# Antibody variants against an acidic, partly hydrophobic site on VacJ

This site on VacJ, a protein from Burkholderiales, mixes two kinds of chemistry. Where a helix runs into a loop, carboxylates and arginines lie beside aromatic and aliphatic side chains. A binder has to cover the nonpolar groups while leaving their charged neighbors, and the exposed backbone, with polar partners or access to water.

Target sequence: MPVEPRFIANRVVAIVVPKAPFVTWINSVDSAPGMALTLEQASENANAFLVPASGSDPDAAAKRWLQKHWQVIFERMLEDWYVDERLWPQGRTLKLFKEWCEIRMHSIVLDCAEAPISYED

Starting antibody Fv: VH: EVQLVQSGAEVKKPGSSVKVSCKASGGSTINLAFSWVRQAPGQGLEWMGVIVVYNGKTDYAQKFQGRVTITADESTSTAYMELSSLRSEDTAVYYCARVGQYGMSFQILYWGQGTLVTVSS VL: NFMLTQPHSVSESPGKTVTISCTRSSGSIIFGYVQWYQQRPGSAPTTVIYRGDQRPSGVPDRFSGSIDSSSNSASLTISGLKTEDEADYYCQSTSLSSYKSVFGGGTKLTVL

Backbone model:
């Protein structure tokens, strides 16, 4: 039987999708012939981040969190491809992050499971 | 092509430590990281840990946390694995492995020849 | 924190096809990618499949890898089975939250 969806009051989902500059960077670091990543392929399984949000306006809270902590998200996106930080774009700013990634914020997150969220550690 | 050469076999007493070296030659030095994997006689492969050579960042299997230390020397492309408080069940062949291009995983593409460590009283 | 489960052994005749499964207990097998390693007796392992379905140079095209997201499993398929394929085979995948890797328990392939 389906479980009635439950609103998650203290989280917003940010789906972070690589844009063309990010894909160009991935391909420029490793230029193996015939293995070039396309933008479509990079977008297929975009990362979803559970962003802290609380209070009467969770969307605004999540945007403030992102404004303050965007580096942890951008660094995870970069590290997913290359762990050697010397290969990452230097002089990273929020502007650069937004140029390289599209950030799709979803304030209504509905949990369809009774079991608590589990973590892989 | 890429070659990984490990230090020679060792015989150790219980309670002592062993340090195995692994030198990489050939191939690209971009995104250099090493994994250590062991295999007790008649047993399967057991992942011990990984090091990113650039910044010395490590991660270890929980079983070995506190007993294993993995280090690296970027200038010589050499990784080291030290296992302390040796017991007879630590008798195994210890492999170093060079991980390939990153992404969503640390894929092992190149294996060293293995180093037999025998722990006997 | 996750486990990879493989059958203990499989056997098949020369010329036939064998498939070795690798099931991940938690987290998605798609995103952790799967590597496959072959270990002949007395030898170091060698990589036969990486990133789910890629073959390193020198690995015959009769070795193939696939992912089944519905069962959260990966498969190594060896077609045209040869006696030289008799070996232990290990799958490996990586945590999505750390640099940690996990090996499956290994599968002994016997070619009869």
């Amino acid at each position: 039987m389906p479980v009635e969806p439950r609103f998650i009051a203290n989280r917003v989902v940010a789906i972070v999708v690589p844009k063309a500059p990010f894909v160009t960077w991935i391909n420029s670091v490793d230029s193996a012939p015939g293995m070039a990543l396309t933008l479509e392929q990079a977008s297929e399984n975009a990362n979803a981040f559970l962003v802290p949000a609380s209070g009467s306006d969770p969307d605004a809270a999540a945007k403030r969190w992102l404004q303050k902590h965007w580096q942890v998200i951008f660094e995870r996106m970069l590290e997913d491809w290359y762990v050697d930080e010397r290969l990452w774009p230097q002089g990273r700013t929020l502007k650069l992050f937004k140029e390289w990634c599209e950030i799709r914020m979803h304030s209504i997150v509905l949990d369809c499971a009774e079991a608590p969220i589990s973590y892989e550690d | 092509e890429v070659q990984l050469v490990q230090s020679g076999a060792e015989v150790k007493k219980p309670g002592s430590s062993v340090k195995v070296s692994c030198k990489a030659s050939g191939g690209s030095t971009i995104n250099l990281a090493f994994s250590w994997v062991r295999q007790a006689p008649g047993q399967g492969l057991e992942w011990m840990g990984v090091i990113v050579v650039y910044n010395g960042k490590t991660d270890y299997a929980q079983k070995f946390q506190g007993r294993v230390t993995i280090t690296a020397d970027e200038s010589t492309s050499t990784a080291y694995m030290e296992l302390s408080s040796l017991r007879s069940e630590d008798t195994a062949v210890y492999y170093c492995a060079r991980v390939g291009q990153y992404g969503m995983s640390f894929q092992i593409l190149y294996w060293g020849q293995g180093t037999l460590v025998t722990v006997s009283s | 924190n996750f486990m990879l489960t493989q059958p203990h052994s499989v056997s098949e005749s020369p010329g036939k096809t064998v498939t070795i499964s690798c099931t991940r207990s938690s987290g998605s097998i798609i995103f952790g990618y799967v590597q496959w390693y072959q270990q002949r007796p007395g030898s170091a392992p060698t990589t036969v499949i990486y990133r789910g379905d890629q073959r390193p140079s020198g690995v015959p095209d009769r070795f193939s890898g696939s992912i089944d997201s519905s069962s959260n499993s990966a498969s190594l398929t060896i077609s045209g089975l040869k006696t030289e394929d008799e070996a232990d085979y290990y799958c490996q995948s990586t945590s999505l939250s750390s640099y940690k890797s996990v090996f499956g328990g290994g599968t002994k392939l016997t070619v009869l």

The prefixes H: and L: mark the binder's heavy and light chains, and target residues have no prefix. Numbering is sequential along each chain and follows no antibody scheme. All structures and outcomes here came from computation, and no affinity was measured. Each mutant was built on the best design so far, the incumbent, and compared with it.

## 1. H:Y102S, H:F106L and L:S97G

Three replacements shrank side chains in the third loops of both chains. H:Y102 had rested against W81 and Y82, H:F106 had covered V83, and L:S97 had hydrogen-bonded to the backbone of E120.

The mutant was predicted to weaken binding. It could not be placed reliably on the target, so its contacts were unknown. Loss of aromatic surface was a plausible cause, but no single replacement could be blamed.

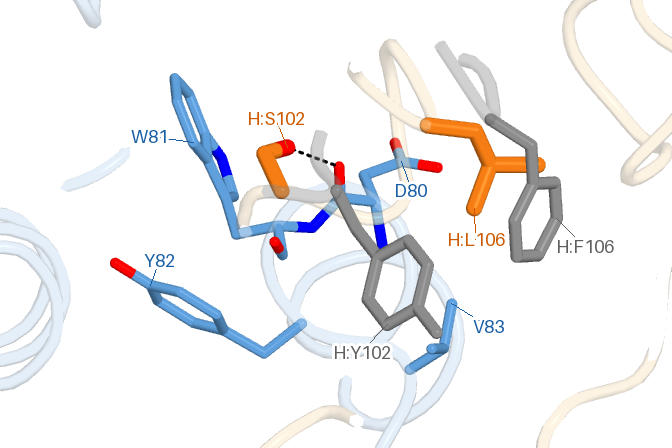
H:Y102S and H:F106L near D80, W81, Y82 and V83, with old side chains in gray, new ones in orange and target residues in blue. These views use one predicted model apiece and draw its polar contacts as dashes; only those that persist from model to model count as bonds in the text.

## 2. H:Y102K

Lysine replaced the CDR-H3 tyrosine that lay against W81 and Y82.

The predicted effect was negative, and no dependable binding geometry emerged. A flexible, charged chain was probably a poor substitute for a ring among aromatic neighbors, even with acidic residues close by.

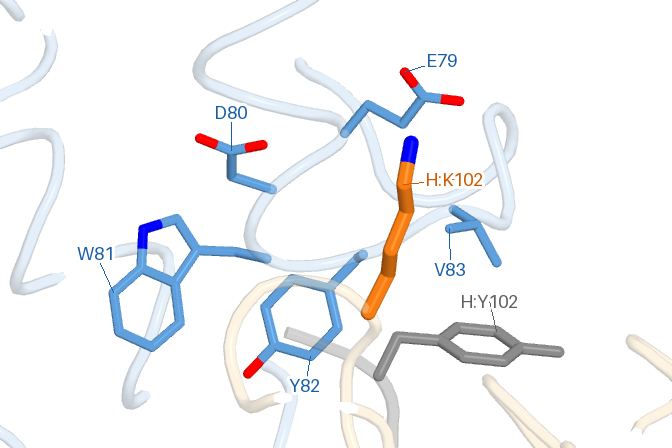
H:Y102K beside the target stretch from E79 to V83.

## 3. H:G103V

H:G103, whose backbone hydrogen-bonded to that of D80, became valine.

This mutant scored below the incumbent, and its position on VacJ was uncertain. Valine branches close to the backbone and permits fewer conformations than glycine, which may have hindered the loop's approach to D80.

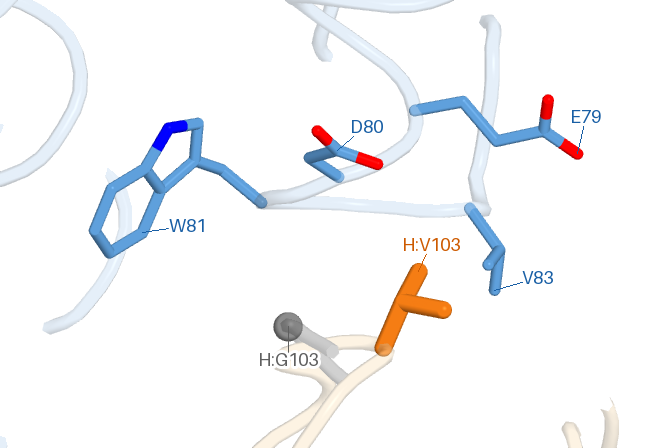
H:G103V with E79, D80, W81 and V83.

## 4. H:V52R

In CDR-H2, arginine took the place of a valine in contact with V83.

The replacement was predicted to destabilize the complex, leaving the starting design as the incumbent. There was no trustworthy arrangement to inspect, but a long, charged side chain seemed ill suited to a compact hydrophobic contact.

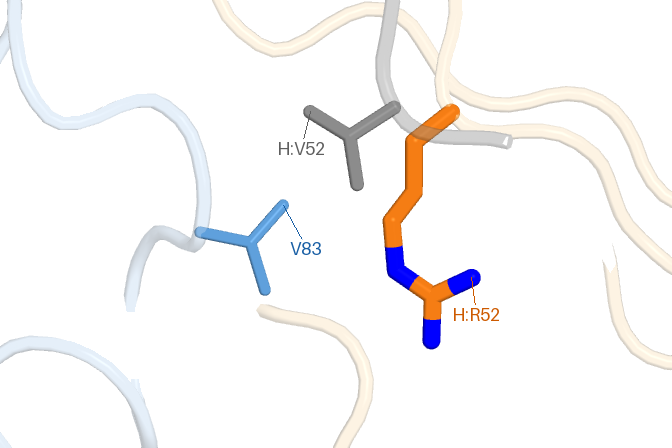
H:V52R next to V83.

## 5. H:I108M, L:Y33N and L:Y99F

Two replacements fell on residues with no consistent target contact, H:I108 in CDR-H3 and L:Y33 in CDR-L1. The third removed the hydroxyl of L:Y99 in CDR-L3, a residue that leaned on E79 and hydrogen-bonded to it.

Together they were predicted to strengthen binding, and all three were carried forward. L:F99 lost the E79 contacts and met V83, while H:M108 and L:N33 still made no lasting contact. The gain could not be assigned to one replacement, and indirect effects on loop shape were possible.

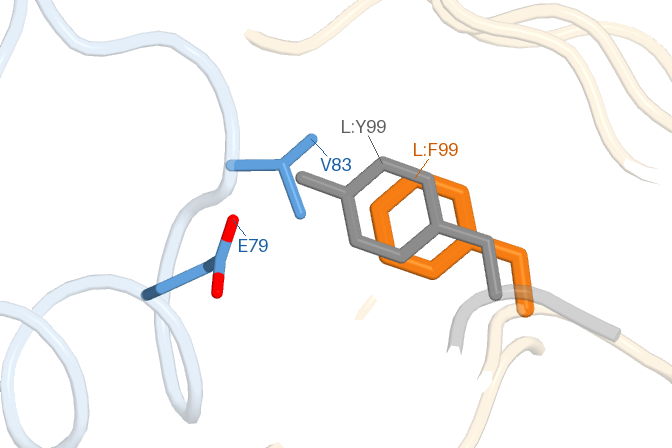
L:Y99F with E79 and V83.

## 6. L:I30F

Phenylalanine replaced L:I30, a CDR-L1 residue without a stable target partner.

Predicted binding was essentially unchanged, and the incumbent stayed. The ring only grazed N45, probably burying too little surface to matter.

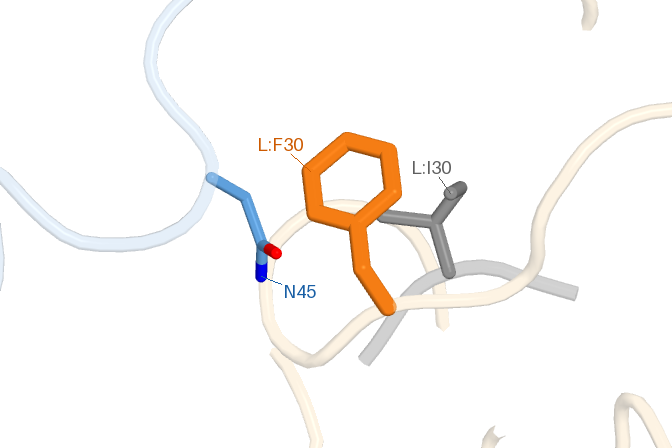
L:I30F near N45.

## 7. H:Y54K

H:Y54 in CDR-H2, which lay across D84, E85 and R86, became lysine.

The mutant scored far below the incumbent. H:K54 kept contact only with R86, and H:N31 lost its hydrogen bond to the V83 backbone. A new salt bridge from H:K57 to E85 did not compensate. Despite its acidic residues, this stretch appeared to favor a broad ring over an added positive charge.

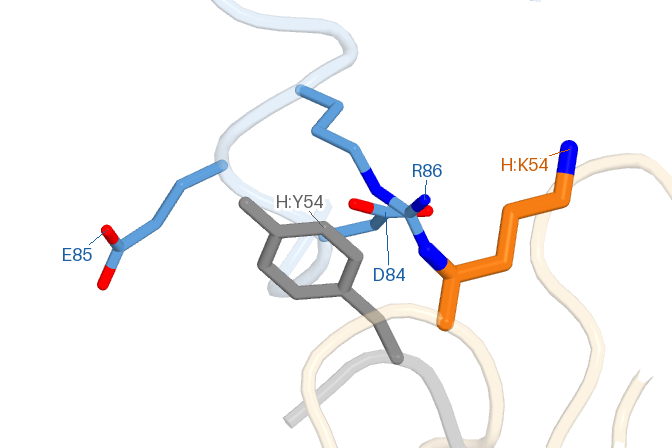
H:Y54K alongside D84, E85 and R86.

## 8. L:F99Y

This replacement returned the hydroxyl to L:F99, which had been touching V83.

It was predicted to boost binding greatly, and the mutant became the incumbent. L:Y99 contacted both E79 and V83 and hydrogen-bonded to E79 again, while H:Y54 lost touch with E85. Tyrosine probably helped by serving a polar and a nonpolar neighbor at once. The result also suggested that mutant 5 had gained through H:I108M, L:Y33N or both.

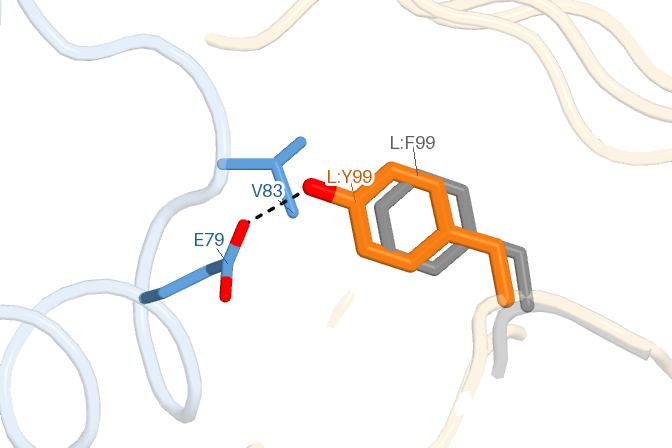
L:F99Y with E79 and V83.

## 9. H:V52I, H:M104G and H:Q107E

The first replacement enlarged H:V52, which touched V83. The second removed the side chain of H:M104, which shared a backbone hydrogen bond with D80. The third put a negative charge at H:Q107, which had no regular target contact.

The combination was predicted to diminish binding and was dropped. H:I52 still met V83, but H:G104 only brushed D80. H:Q101 lost its bond to the D80 backbone and its contact with W81, and a salt bridge between H:K57 and E79 disappeared. H:Y54 gained packing and a hydrogen bond with E85, while H:E74 came near the similarly charged D84. Glycine may have loosened CDR-H3, although its effect was not isolated.

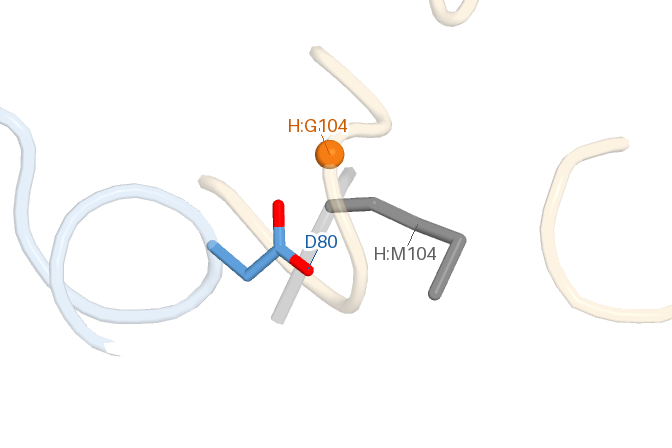
H:M104G beside D80.

## 10. L:L96R

Arginine replaced L:L96, whose backbone in CDR-L3 hydrogen-bonded to R76 and E120.

The predicted effect was strongly negative. Both bonds were lost, L:R96 sat close to R76, and the antibody shifted on the target. H:Y102 gained a hydrogen bond to the D30 backbone, but H:N31 let go of Y82 and V83, and H:K57 lost its salt bridge to E79. Repulsion between the arginines likely disturbed the wider interface.

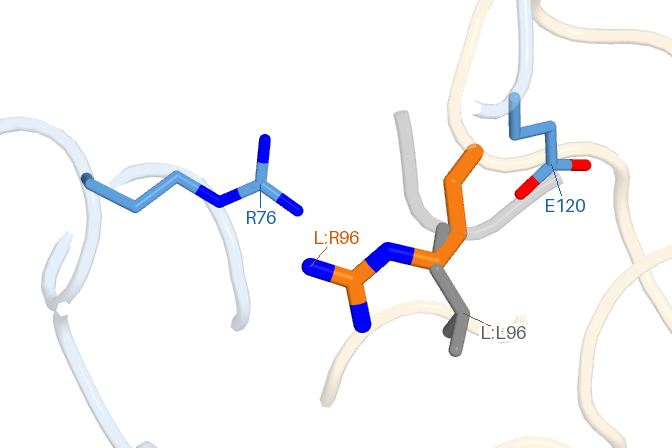
L:L96R with R76 and E120.

## 11. H:A33I

H:A33 in CDR-H1, which had no persistent contact with VacJ, was enlarged to isoleucine.

The replacement was predicted to stabilize the complex and entered the incumbent. H:I33 reached V83, joining H:V52, H:F106 and L:Y99 around it, and H:Y54 regained contact with E85. Fuller burial of V83 apparently outweighed the loss of H:N31 packing against D84 and of the H:K57 salt bridge to E79.

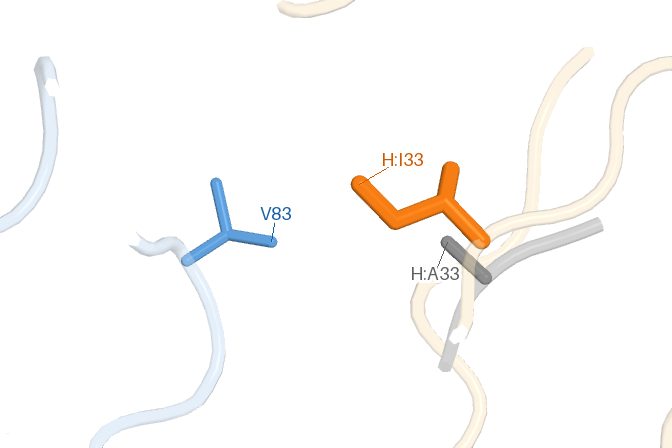
H:A33I next to V83.

## 12. H:Y102L, H:G103L and L:R51Y

Leucines replaced H:Y102, by then resting on L37 and W81, and H:G103, the backbone partner of D80. In CDR-L2, tyrosine replaced L:R51, which had only skimmed M35.

The mutant scored below the incumbent. H:L102 held W81 but lost L37. H:L103 kept the backbone bond and touched N45, D80 and W81, and L:Y51 hydrogen-bonded to N45. Elsewhere, H:N31 regained packing with D84, H:Y54 left E85, and L:S97 lost its bond to E120. Position 103 could thus accommodate a side chain in the model, but the added contacts seemingly did not repay the losses.

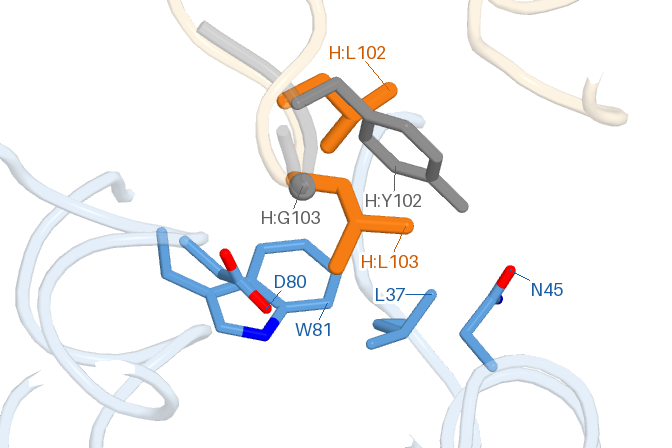
H:G103L and H:Y102L among L37, N45, D80 and W81.

## 13. L:Y99F

L:Y99, in contact with E79 and V83 and hydrogen-bonded to E79, became phenylalanine, this time as the sole replacement.

The mutant scored about level with the incumbent, so tyrosine stayed. L:F99 lost the hydrogen bond but touched both residues, whereas the earlier phenylalanine had met only V83. The background differed from that of mutant 8 only by H:A33I, so tighter packing around V83 may have made the hydroxyl less important.

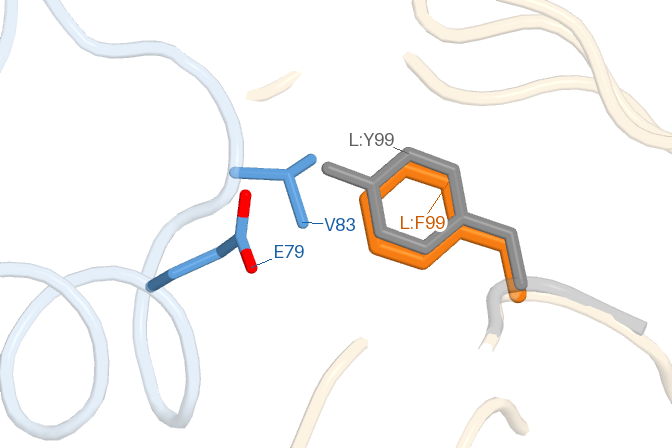
L:Y99F beside E79 and V83.

## 14. H:V52I, H:Y54F and H:G103S

These replacements lengthened H:V52 beside V83, removed the hydroxyl of H:Y54 over D84, E85 and R86, and added a small side chain to H:G103 at its backbone bond with D80.

They were predicted to weaken binding sharply and were not kept. H:I52 and H:F54 retained their predecessors' partners, but H:S103 bonded to the backbone of W81 instead of D80. H:Q101 lost its bonds to the E79 and D80 backbone and its contact with W81. This pointed to a rearranged CDR-H3, though the other two replacements could also have contributed.

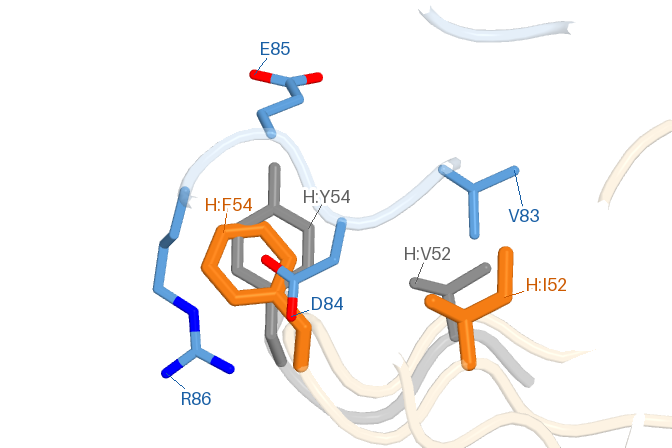
H:Y54F and H:V52I with V83, D84, E85 and R86.

## The final design

Mutant 11 was the best overall and scored far above the start, from which it differed by H:A33I, H:I108M and L:Y33N.

Final sequence: VH: EVQLVQSGAEVKKPGSSVKVSCKASGGSTINLIFSWVRQAPGQGLEWMGVIVVYNGKTDYAQKFQGRVTITADESTSTAYMELSSLRSEDTAVYYCARVGQYGMSFQMLYWGQGTLVTVSS VL: NFMLTQPHSVSESPGKTVTISCTRSSGSIIFGNVQWYQQRPGSAPTTVIYRGDQRPSGVPDRFSGSIDSSSNSASLTISGLKTEDEADYYCQSTSLSSYKSVFGGGTKLTVL

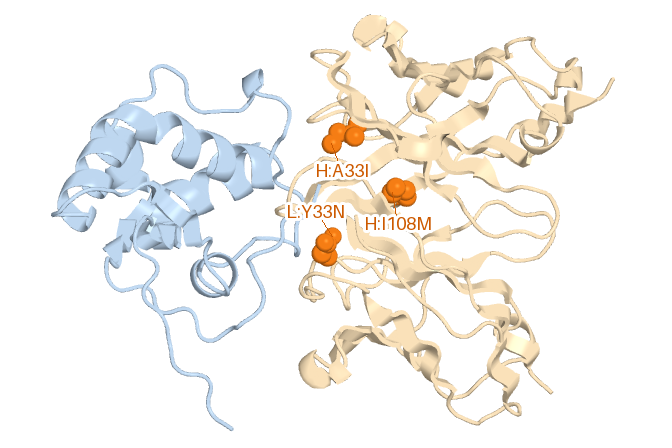
The whole final complex, with VacJ in pale blue, the binder in pale orange and side chains that differ from the start as orange spheres.

## What VacJ wants from a binder

The predictions favored a hydrophobic enclosure for V83, built from aliphatic H:I33 and H:V52 and aromatic H:F106 and L:Y99. Tyrosine was the safer choice at L:99, although its hydroxyl mattered greatly in one background and little in another. Tyrosines were also preferred at H:54, across D84 to R86, and at H:102, against L37 and W81.

Much of the modelled polar recognition involved backbone atoms. H:N31 bonded to the main chain of V83 and D84, H:Q101, H:G103 and H:M104 to that of D80, and L:S95 through L:S97 engaged E120. Every mutant that altered H:G103 or H:M104 scored lower, though only H:G103V was tested alone.

The predictions argued against treating this site as simply acidic. Lysine at H:54 or H:102 and arginine at H:52 or L:96 were each expected to weaken binding, the last while sitting beside R76. At these positions they favored uncharged side chains that preserved the packing and the backbone hydrogen bonds.